# Side-chain choices in a minibinder for nuclear transport factor 2

The target, nuclear transport factor 2: MSLDFTAIATQFVAHYYSTFDSDRKNLAGLYRDNSMLTFEGAQSLGAQGITEKLTSLPFQKVKHEYGPPDAQPTATGGIIILVTGQLIVDDEQRPLGYSQAFQLSQDASGQWFVFNDIFKLVLL

The starting binder, 85 residues long: MTPREVVARVTERLRERGLQVAVFESSNDEGNPVFSFIINGRIPFDVLFPSVRNPEVLPSEYAEDKEAAERAMELARELLREILR

Backbone model:
Amino acid sequence: MSLDFTAIATQFVAHYYSTFDSDRKNLAGLYRDNSMLTFEGAQSLGAQGITEKLTSLPFQKVKHEYGPPDAQPTATGGIIILVTGQLIVDDEQRPLGYSQAFQLSQDASGQWFVFNDIFKLVLL
Amino acid sequence: MTPREVVARVTERLRERGLQVAVFESSNDEGNPVFSFIINGRIPFDVLFPSVRNPEVLPSEYAEDKEAAERAMELARELLREILR
């Protein structure tokens, strides 16, 4: 395997959530016009639409606390990633469980981006 | 050239040297593009573009081998200077 997909996924997830929790509008460059986000069943398409969805979420403070990501290479040369964990939003004491899947792909210049993004709260 | 095109050129040059390169784009709080590089799956650094002609190569907080990261950053700076000449 010419790429260490586990290492890429681990560093991507750490970067993603650090950026999300700091200021999620800064995630826009990770998406492209053909990226899709499904957030709790609501679909958003493209970097602008996805960024607008993320910045419209009804909280100001957020912290992702997640376990080690699982990752696999895909048949098309991408990386599929699954993360489970919990969110702490604003001053709420009870965390929200979640699962999030990413598929990373490379664009024409070889840069990695989020092609698919599926986020779902997990009711325990 | 755009920051994405500059980064694509740096990535190509790094791969020609036999390095594995992964790059992710984000931005900083000022809206400037940031590109997070991972070399050989383990050596990270960032490149910030306050403008396309003035990139800043920055250490990553995720670097485990700081000496390897410094060498990778210096190589990236050298390539950026050549590409933007």
């Amino acid at each position: 395997m010419s790429l260490d997909f586990t290492a890429i996924a681990t560093q991507f997830v750490a970067h993603y959530y650090s950026t999300f929790d700091s200021d999620r509008k800064n995630l826009a460059g990770l998406y492209r016009d053909n990226s899709m986000l499904t957030f709790e069943g609501a679909q958003s398409l493209g970097a602008q639409g996805i960024t607008e969805k993320l910045t419209s979420l009804p909280f100001q403070k957020v912290k992702h606390e997640y376990g080690p990501p699982d990752a696999q290479p895909t048949a098309t040369g991408g990386i599929i990633i699954l993360v489970t964990g919990q969110l702490i939003v604003d001053d709420e004491q009870r965390p929200l469980g979640y699962s999030q899947a990413f598929q990373l792909s490379q664009d024409a210049s070889g840069q990695w981006f989020v092609f698919n993004d599926i986020f779902k709260l997990v009711l325990l | 050239m755009t920051p994405r095109e500059v980064v694509a050129r740096v990535t190509e040059r790094l791969r020609e040297r036999g390095l594995q390169v992964a790059v992710f784009e984000s931005s900083n709080d000022e809206g400037n593009p940031v590109f997070s590089f991972i070399i050989n799956g383990r050596i990270p650094f960032d490149v910030l573009f306050p403008s396309v002609r003035n990139p800043e190569v920055l250490p990553s907080e995720y670097a485990e081998d700081k000496e390897a990261a410094e060498r990778a950053m210096e190589l990236a700076r050298e390539l950026l200077r050549e590409i933007l000449r």

The site spans helical target residues, including Ile8, Gln11, Phe12, His15, Asn26 and Leu30, and a target strand carrying Gln111 and Trp112. The binder's first strand lies across it, making backbone hydrogen bonds to target Asn26, Leu30 and Trp112. Below, target residues are labelled as such, and all others belong to the binder.

Every structure and outcome here comes from computational prediction, judged at the interface, and none is measured.

## Ala22→Leu + Ser36→His + Ile38→Ser

Would these strand mutations make the starting binder better?

Prediction: Probably not; it looks worse. Ala22 and Ile38 originally rest against target Ile8, with Ile38 also reaching target Gln11, while Ser36 grazes target His15. The variant cannot be placed reliably, so crowding at 22 or lost nonpolar contact at 38 is only a guess. The starting design remains the baseline.

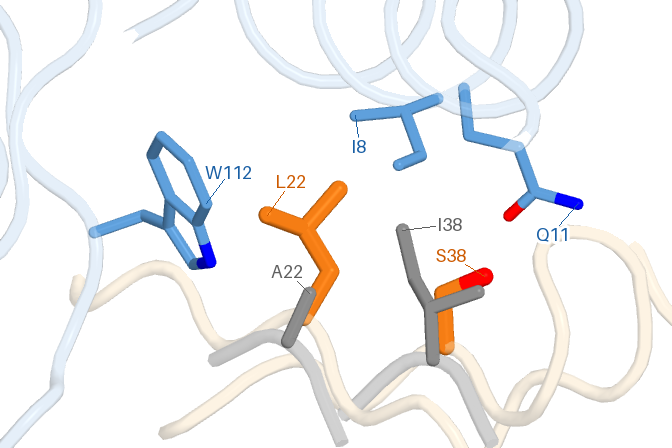
Ala22→Leu and Ile38→Ser beside target Ile8, Gln11 and Trp112, with old side chains gray, new ones orange and target residues blue. Dashes in these pictures mark polar contacts in a single prediction; the description keeps to bonds found in a majority of the models.

## Asn32→Tyr + Ser36→Thr

Does this pair raise, lower or preserve binding?

Prediction: It preserves it. On the second strand, neither Asn32 nor Tyr32 holds a target contact, and Thr36, another small hydroxyl residue, skims target His15 as serine does. Neither mutation is kept.

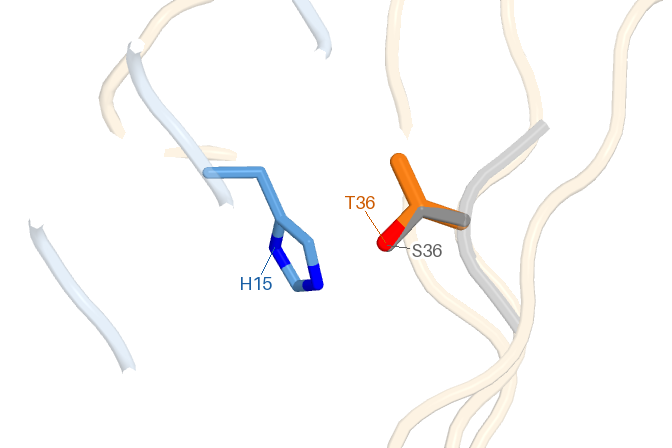
Ser36→Thr beside target His15.

## Asp29→His + Phe35→Asn

Might this variant be expected to bind more poorly?

Prediction: Yes, poorer binding is expected. Loop residue Asp29 hydrogen-bonds to target Asn26 but sits near the similarly charged target Asp23, and Phe35 leans on target Gln111. Losing the phenyl ring may outweigh any relief of repulsion, though the new arrangement is uncertain. The baseline stands.

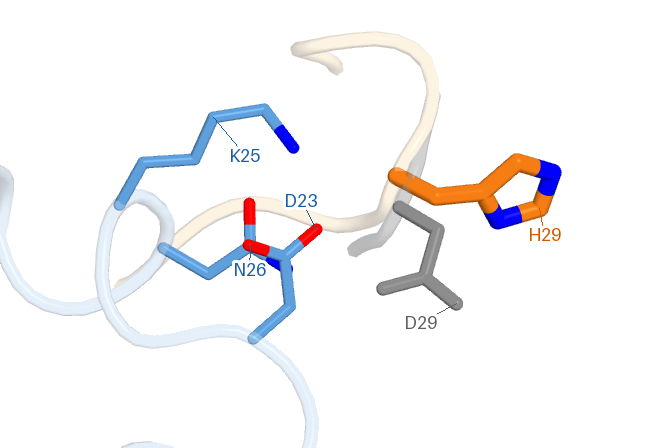
Asp29→His near target Asp23, Lys25 and Asn26.

## Ala22→Met + Val23→Leu + Asp29→Glu

Do these mutations make a better binder?

Prediction: No, a worse one, and they are dropped. In the baseline, Ala22 meets target Ile8, while Val23 touches target Gln111 and pairs its backbone with target Trp112. No dependable structure emerges, but larger side chains might unsettle this strand, and Glu29 retains the negative charge that lay near target Asp23.

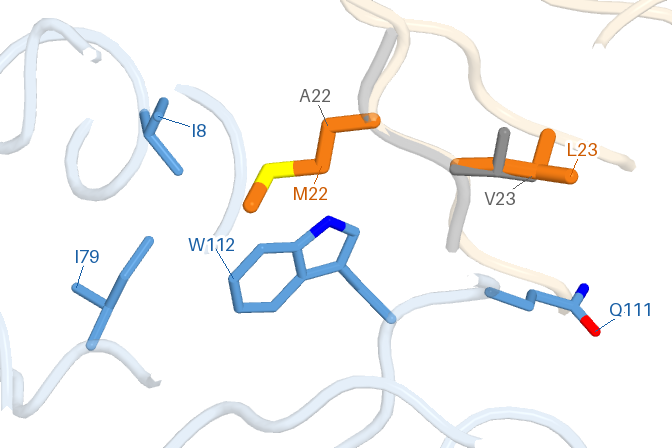
Ala22→Met and Val23→Leu with target Ile8, Ile79, Gln111 and Trp112.

## Gln20→Glu + Asp29→Asn + Tyr62→Leu

Would one anticipate weaker binding from these loop mutations?

Prediction: No; one would anticipate better binding. Asn29 keeps the hydrogen bond to target Asn26 without putting a negative charge beside target Asp23. Glu20 loses a hydrogen bond to the backbone of target Ser2. Leu62 gives up tyrosine's bond to the backbone of target Ala14 but stays against that residue and, like Pro44, now reaches target Gln11. Charge relief is a plausible cause, although it is not isolated. This variant becomes the baseline.

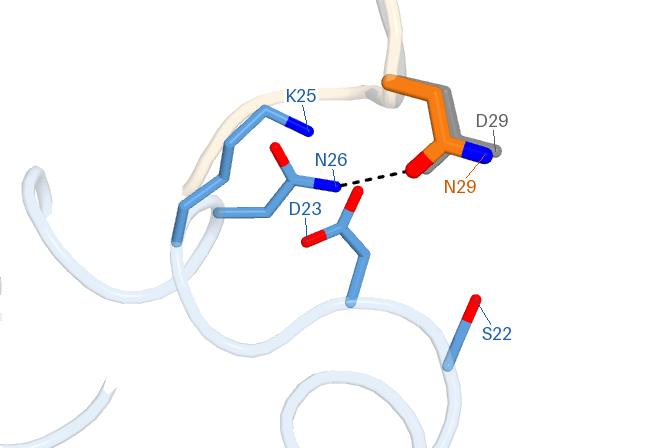
Asp29→Asn among target Ser22, Asp23, Lys25 and Asn26.

## Glu20→Gln + Ser36→Leu

Would this pair improve the binder?

Prediction: Probably, yes. Leu36 settles against target His15, which serine hardly reaches, suggesting that the ring welcomes a nonpolar neighbor. The restored Gln20 only brushes target Ser2 and Asp4. Elsewhere, Phe24 gains target Leu104 and Pro44 leaves target Gln11. Both mutations carry forward.

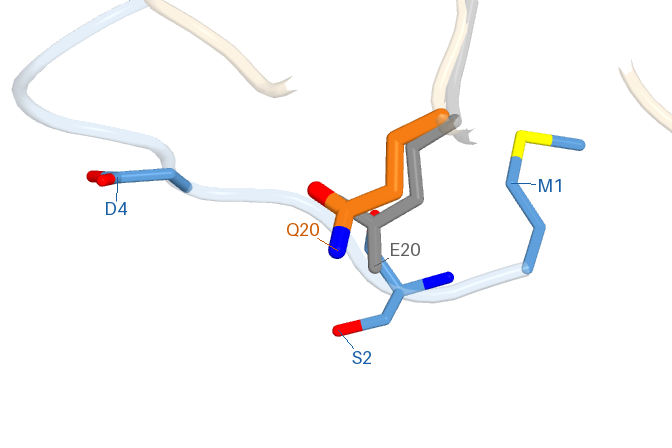
Glu20→Gln near target Met1, Ser2 and Asp4.

## Arg15→Glu + Phe24→Trp

Is binding raised, lowered or preserved in this variant?

Prediction: Lowered, by a wide margin. Phe24 nestles among target Ile8, Phe12, Leu30, Leu104 and Trp112, a hydrophobic pocket that may be too tight for tryptophan. Helix residue Arg15, lightly touching target Gln106 and Gly110, also reverses charge. With no trustworthy placement, the cause stays open. The baseline holds.

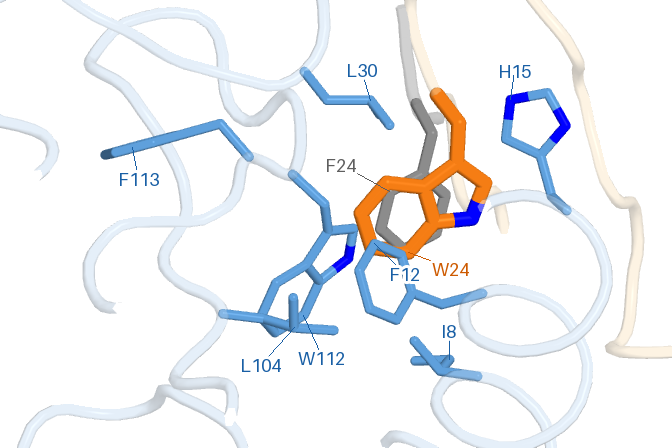
Phe24→Trp amid target residues including Ile8, Phe12, Leu30, Leu104 and Trp112.

## Val23→Thr + Phe24→Tyr + Ile38→Leu

Might these strand mutations weaken binding?

Prediction: Yes, much poorer binding is expected. Hydroxyl groups arrive at position 23, beside target Gln111, and at the pocket position 24, while Ile38's shape against target Gln11 changes. Burying an unpartnered hydroxyl is costly, which could explain the result, but the complex is too uncertain to tell. None is retained.

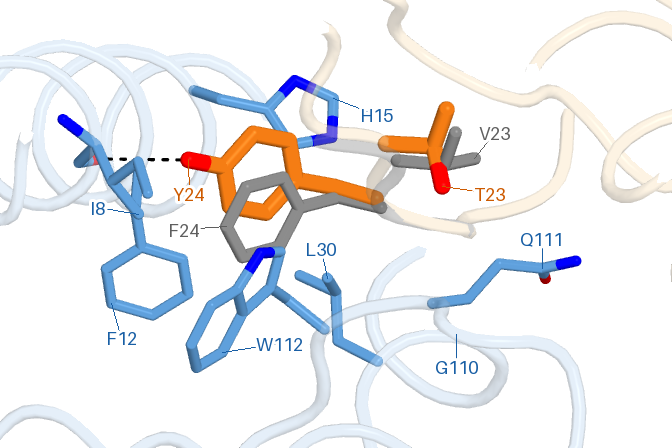
Phe24→Tyr and Val23→Thr with target residues including Phe12, Leu30, Gln111 and Trp112.

## Thr11→Ser + Glu12→Arg

Does this pair in the first helix make a better binder?

Prediction: Yes, it does. Neither position keeps a contact with the target, before or after. Gln20 newly meets target Met1, but the contacts offer no clear explanation. Both mutations join the baseline.

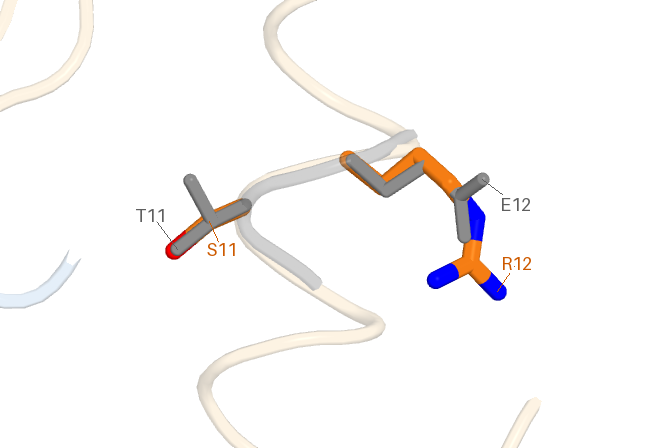
Thr11→Ser and Glu12→Arg, with no target residue near enough to draw.

## Ser51→Gly + Lys66→Asp

Would one expect this variant to bind less well than the baseline?

Prediction: No, comparable binding is anticipated. Loop position 51 and second-helix position 66 lack lasting target contacts in either form, which fits the result. The baseline is unchanged.

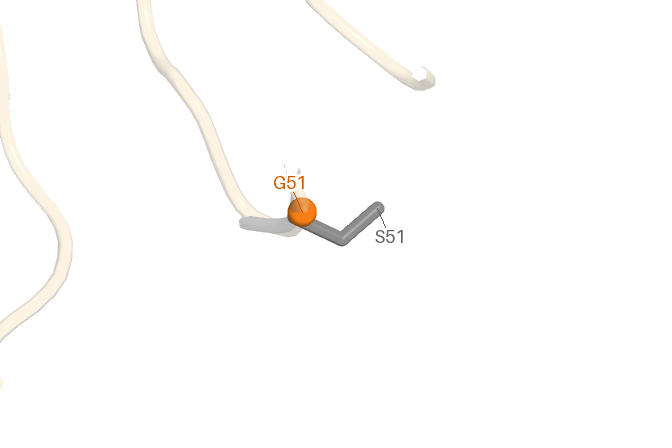
Ser51→Gly, with no target residue within drawing range.

## Gly41→Leu + Leu62→Phe

Would these loop mutations make the binder better?

Prediction: Probably not; it looks far worse. Where Gly41 skims target Ala7 and Gln11, Leu41 presses on target Asp4 and Ile8, and its backbone bonds to target Gln11. However, Phe62 loses leucine's hold on target Ala14 and His15, and Ala22 parts from target Ile8. The added bulk may displace more useful contacts. Both mutations are discarded.

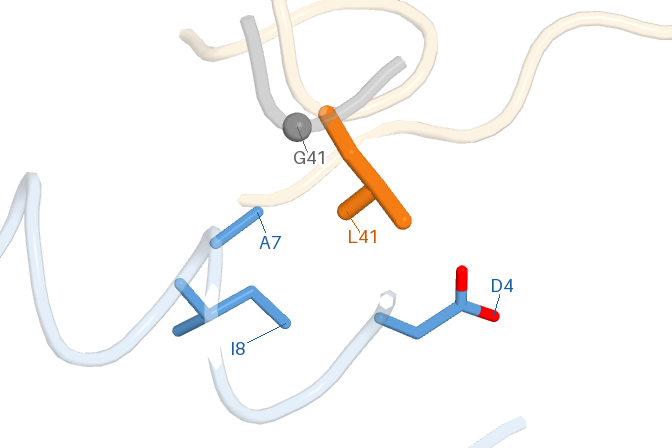
Gly41→Leu beside target Asp4, Ala7 and Ile8.

## Arg4→Glu + Ala8→Ser + Val23→Leu

Do these mutations raise, lower or preserve binding?

Prediction: They lower it sharply. In the first helix, Glu4 removes a positive charge near target Arg32 but loses the backbone hydrogen bond to target Gln111. Ser8 loses alanine's faint touch on target Ser109 and Gln111, while Leu23 keeps valine's contacts. The helix's seating may matter more than the repulsion. The baseline stays.

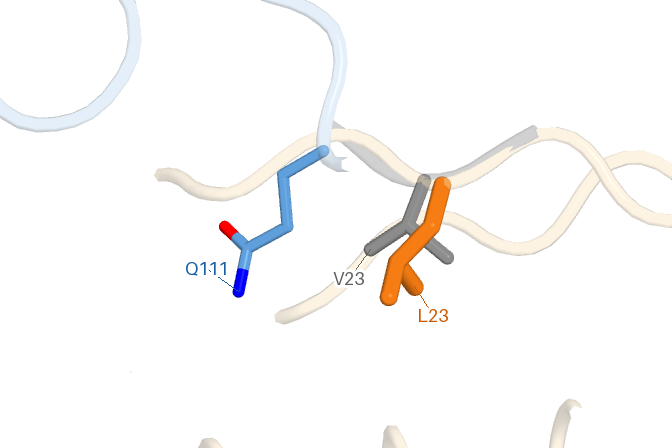
Val23→Leu beside target Gln111.

## Leu36→Thr + Lys66→Glu

Might this variant bind the target more poorly?

Prediction: Yes, poorer binding is expected. Thr36 only grazes target His15, where leucine makes firm contact, and position 66 remains out of steady contact. Thinner packing on the histidine is a possible cause, though the charge reversal may contribute. The pair is set aside.

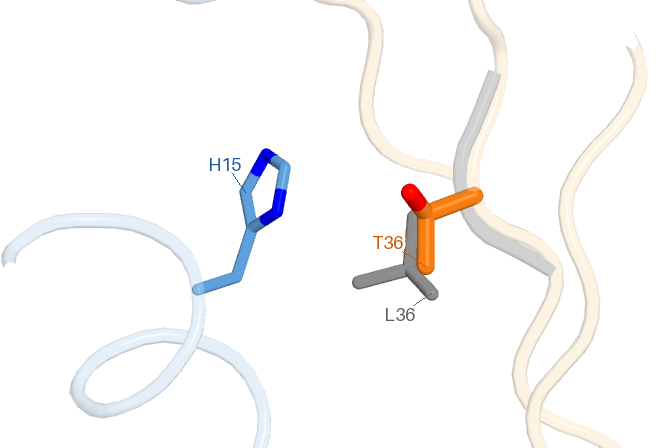
Leu36→Thr next to target His15.

## Leu36→Thr + Ser60→Asp

Does this combination make a better binder?

Prediction: Yes, it does. Loop residue Ser60 has no stable target partner, whereas Asp60 lies against target His15 and hydrogen-bonds to it, a natural role for a carboxylate. Here Thr36 maintains packing on that histidine, and Phe24 reaches it too while leaving target Ile8 and Leu104. Since the preceding variant shares Thr36, the comparison points toward Asp60, though position 66 also differs. Both mutations enter the baseline.

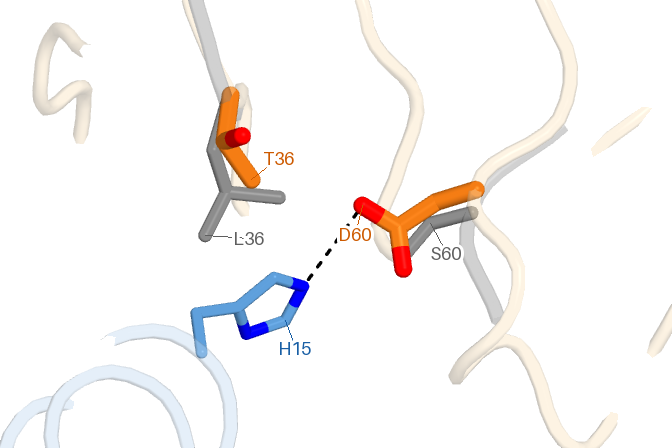
Leu36→Thr and Ser60→Asp with target His15.

## Gln20→Glu + Pro50→Leu

Would one anticipate weaker binding from this loop pair?

Prediction: Yes, far weaker binding is anticipated. Glu20 rests on target Ser2 and Leu3, where glutamine merely brushes the former, and position 50 engages the target in neither form. These contacts do not explain the drop; losing proline might loosen the loop. Neither mutation is kept.

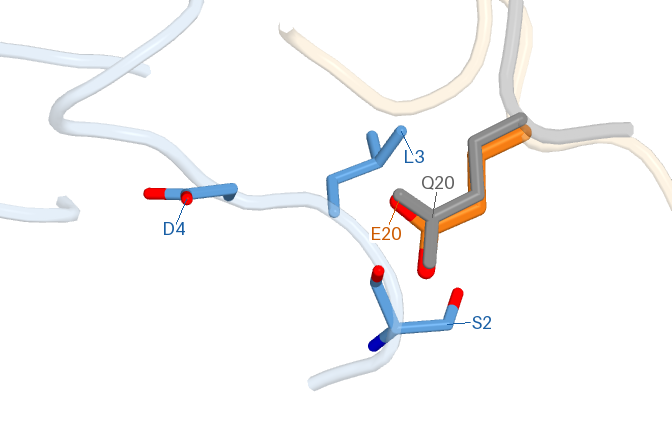
Gln20→Glu near target Ser2, Leu3 and Asp4.

## Arg4→Pro + Phe24→Met + Arg42→Glu

Would these mutations improve the binder?

Prediction: Probably not; it looks far worse. In the baseline, Arg4 holds target Gln111, Phe24 contacts target Phe12, His15, Leu30 and Trp112, and Arg42 skims target Gln11. Proline could disturb the helix, and methionine may fill the pocket less well than a ring, but the variant's position is unresolved. The baseline remains.

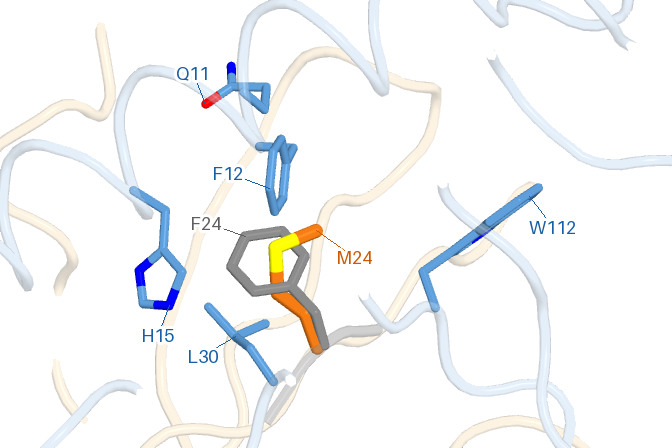
Phe24→Met among target Gln11, Phe12, His15, Leu30 and Trp112.

## Gln20→Arg + Ala22→Leu

Does this pair raise, lower or preserve binding?

Prediction: It lowers it greatly. Arg20 loses the light contact with target Ser2. Leu22 extends beyond alanine's partner, target Ile8, to target Gln11 and Trp112. Although Ser27 and Gly41 gain hydrogen bonds, the backbone pairings of Val23 with target Trp112 and Glu25 with target Leu30 disappear. Leucine may be wedging the strand away. The variant is dropped.

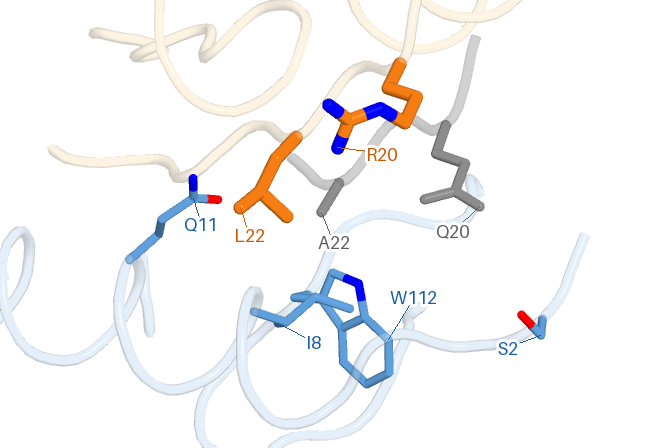
Ala22→Leu and Gln20→Arg with target Ser2, Ile8, Gln11 and Trp112.

## Val7→Ala + Glu64→Lys + Lys66→Asp

Might this variant be expected to bind more poorly?

Prediction: Yes, much more poorly. Helix position 7 grazes target Gln111 either way, and positions 64 and 66 have no persistent target partners. Yet Arg4's packing on target Gln111 is lost, as are Thr36's packing and Asp60's hydrogen bond at target His15, suggesting an indirect effect. The baseline holds.

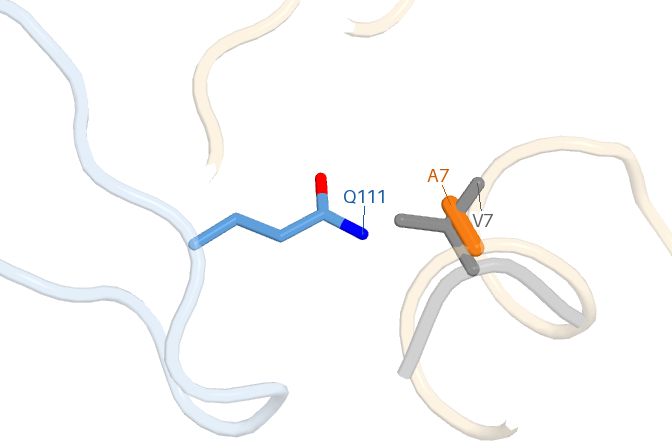
Val7→Ala near target Gln111.

## Gly41→Asn + Arg42→Ala

Does this pair make a better binder?

Prediction: No, a far worse one. Asn41 replaces glycine's slight contacts with packing on target Leu3, Asp4 and Ala7 and a hydrogen bond to the backbone of target Asp4. Position 42 still just brushes target Gln11. Packing is lost between Arg4 and target Gln111, Asp60 and target His15, and Leu62 and target Ala14, perhaps because the binder shifts. Neither mutation is adopted.

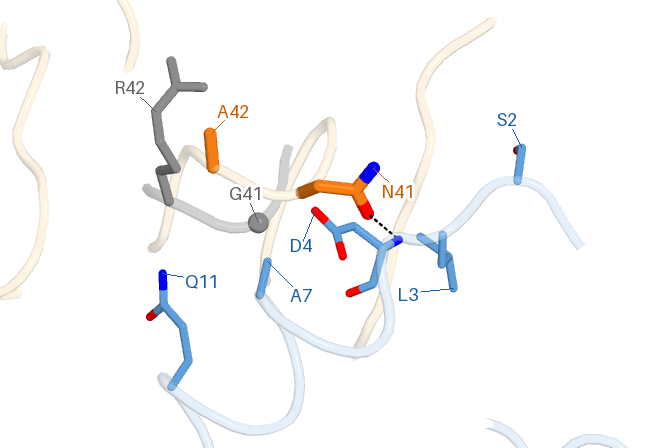
Gly41→Asn and Arg42→Ala beside target Ser2, Leu3, Asp4, Ala7 and Gln11.

## What the target asks of a binder

The best design comes from the Leu36→Thr + Ser60→Asp variant. Relative to the start it carries Thr11→Ser + Glu12→Arg + Asp29→Asn + Ser36→Thr + Ser60→Asp + Tyr62→Leu, and it is predicted to bind far better, with a confidently modelled interface.

Its sequence: MTPREVVARVSRRLRERGLQVAVFESSNNEGNPVFTFIINGRIPFDVLFPSVRNPEVLPDELAEDKEAAERAMELARELLREILR

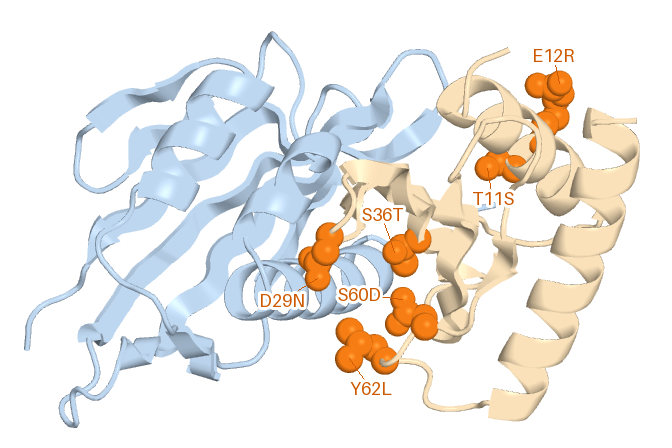
The final complex, with the target pale blue, the binder pale orange and side chains that differ from the start as orange spheres.

Because mutations come in groups, each positional preference is an inference. The predictions favor a closely seated first strand, with the backbones of Val23, Glu25 and Ser27 bonded to target Trp112, Leu30 and Asn26. That strand appears to need a small Ala22 against target Ile8 and phenylalanine at 24 in the hydrophobic pocket.

Around it, they favor neutral, hydrogen-bonding Asn29 at target Asn26, and a target His15 enclosed by Thr36, the carboxylate of Asp60 and aliphatic Leu62. Arg4 and aromatic Phe35 hold target Gln111, while nonpolar Ile38 meets target Gln11.

They disfavor variants that enlarge Ala22 or Gly41, or replace Phe24 or Arg4, and they suggest avoiding negative charge near target Asp23. New contacts at the rim seem a poor trade when they cost the strand its backbone bonds or loosen the hold on target His15.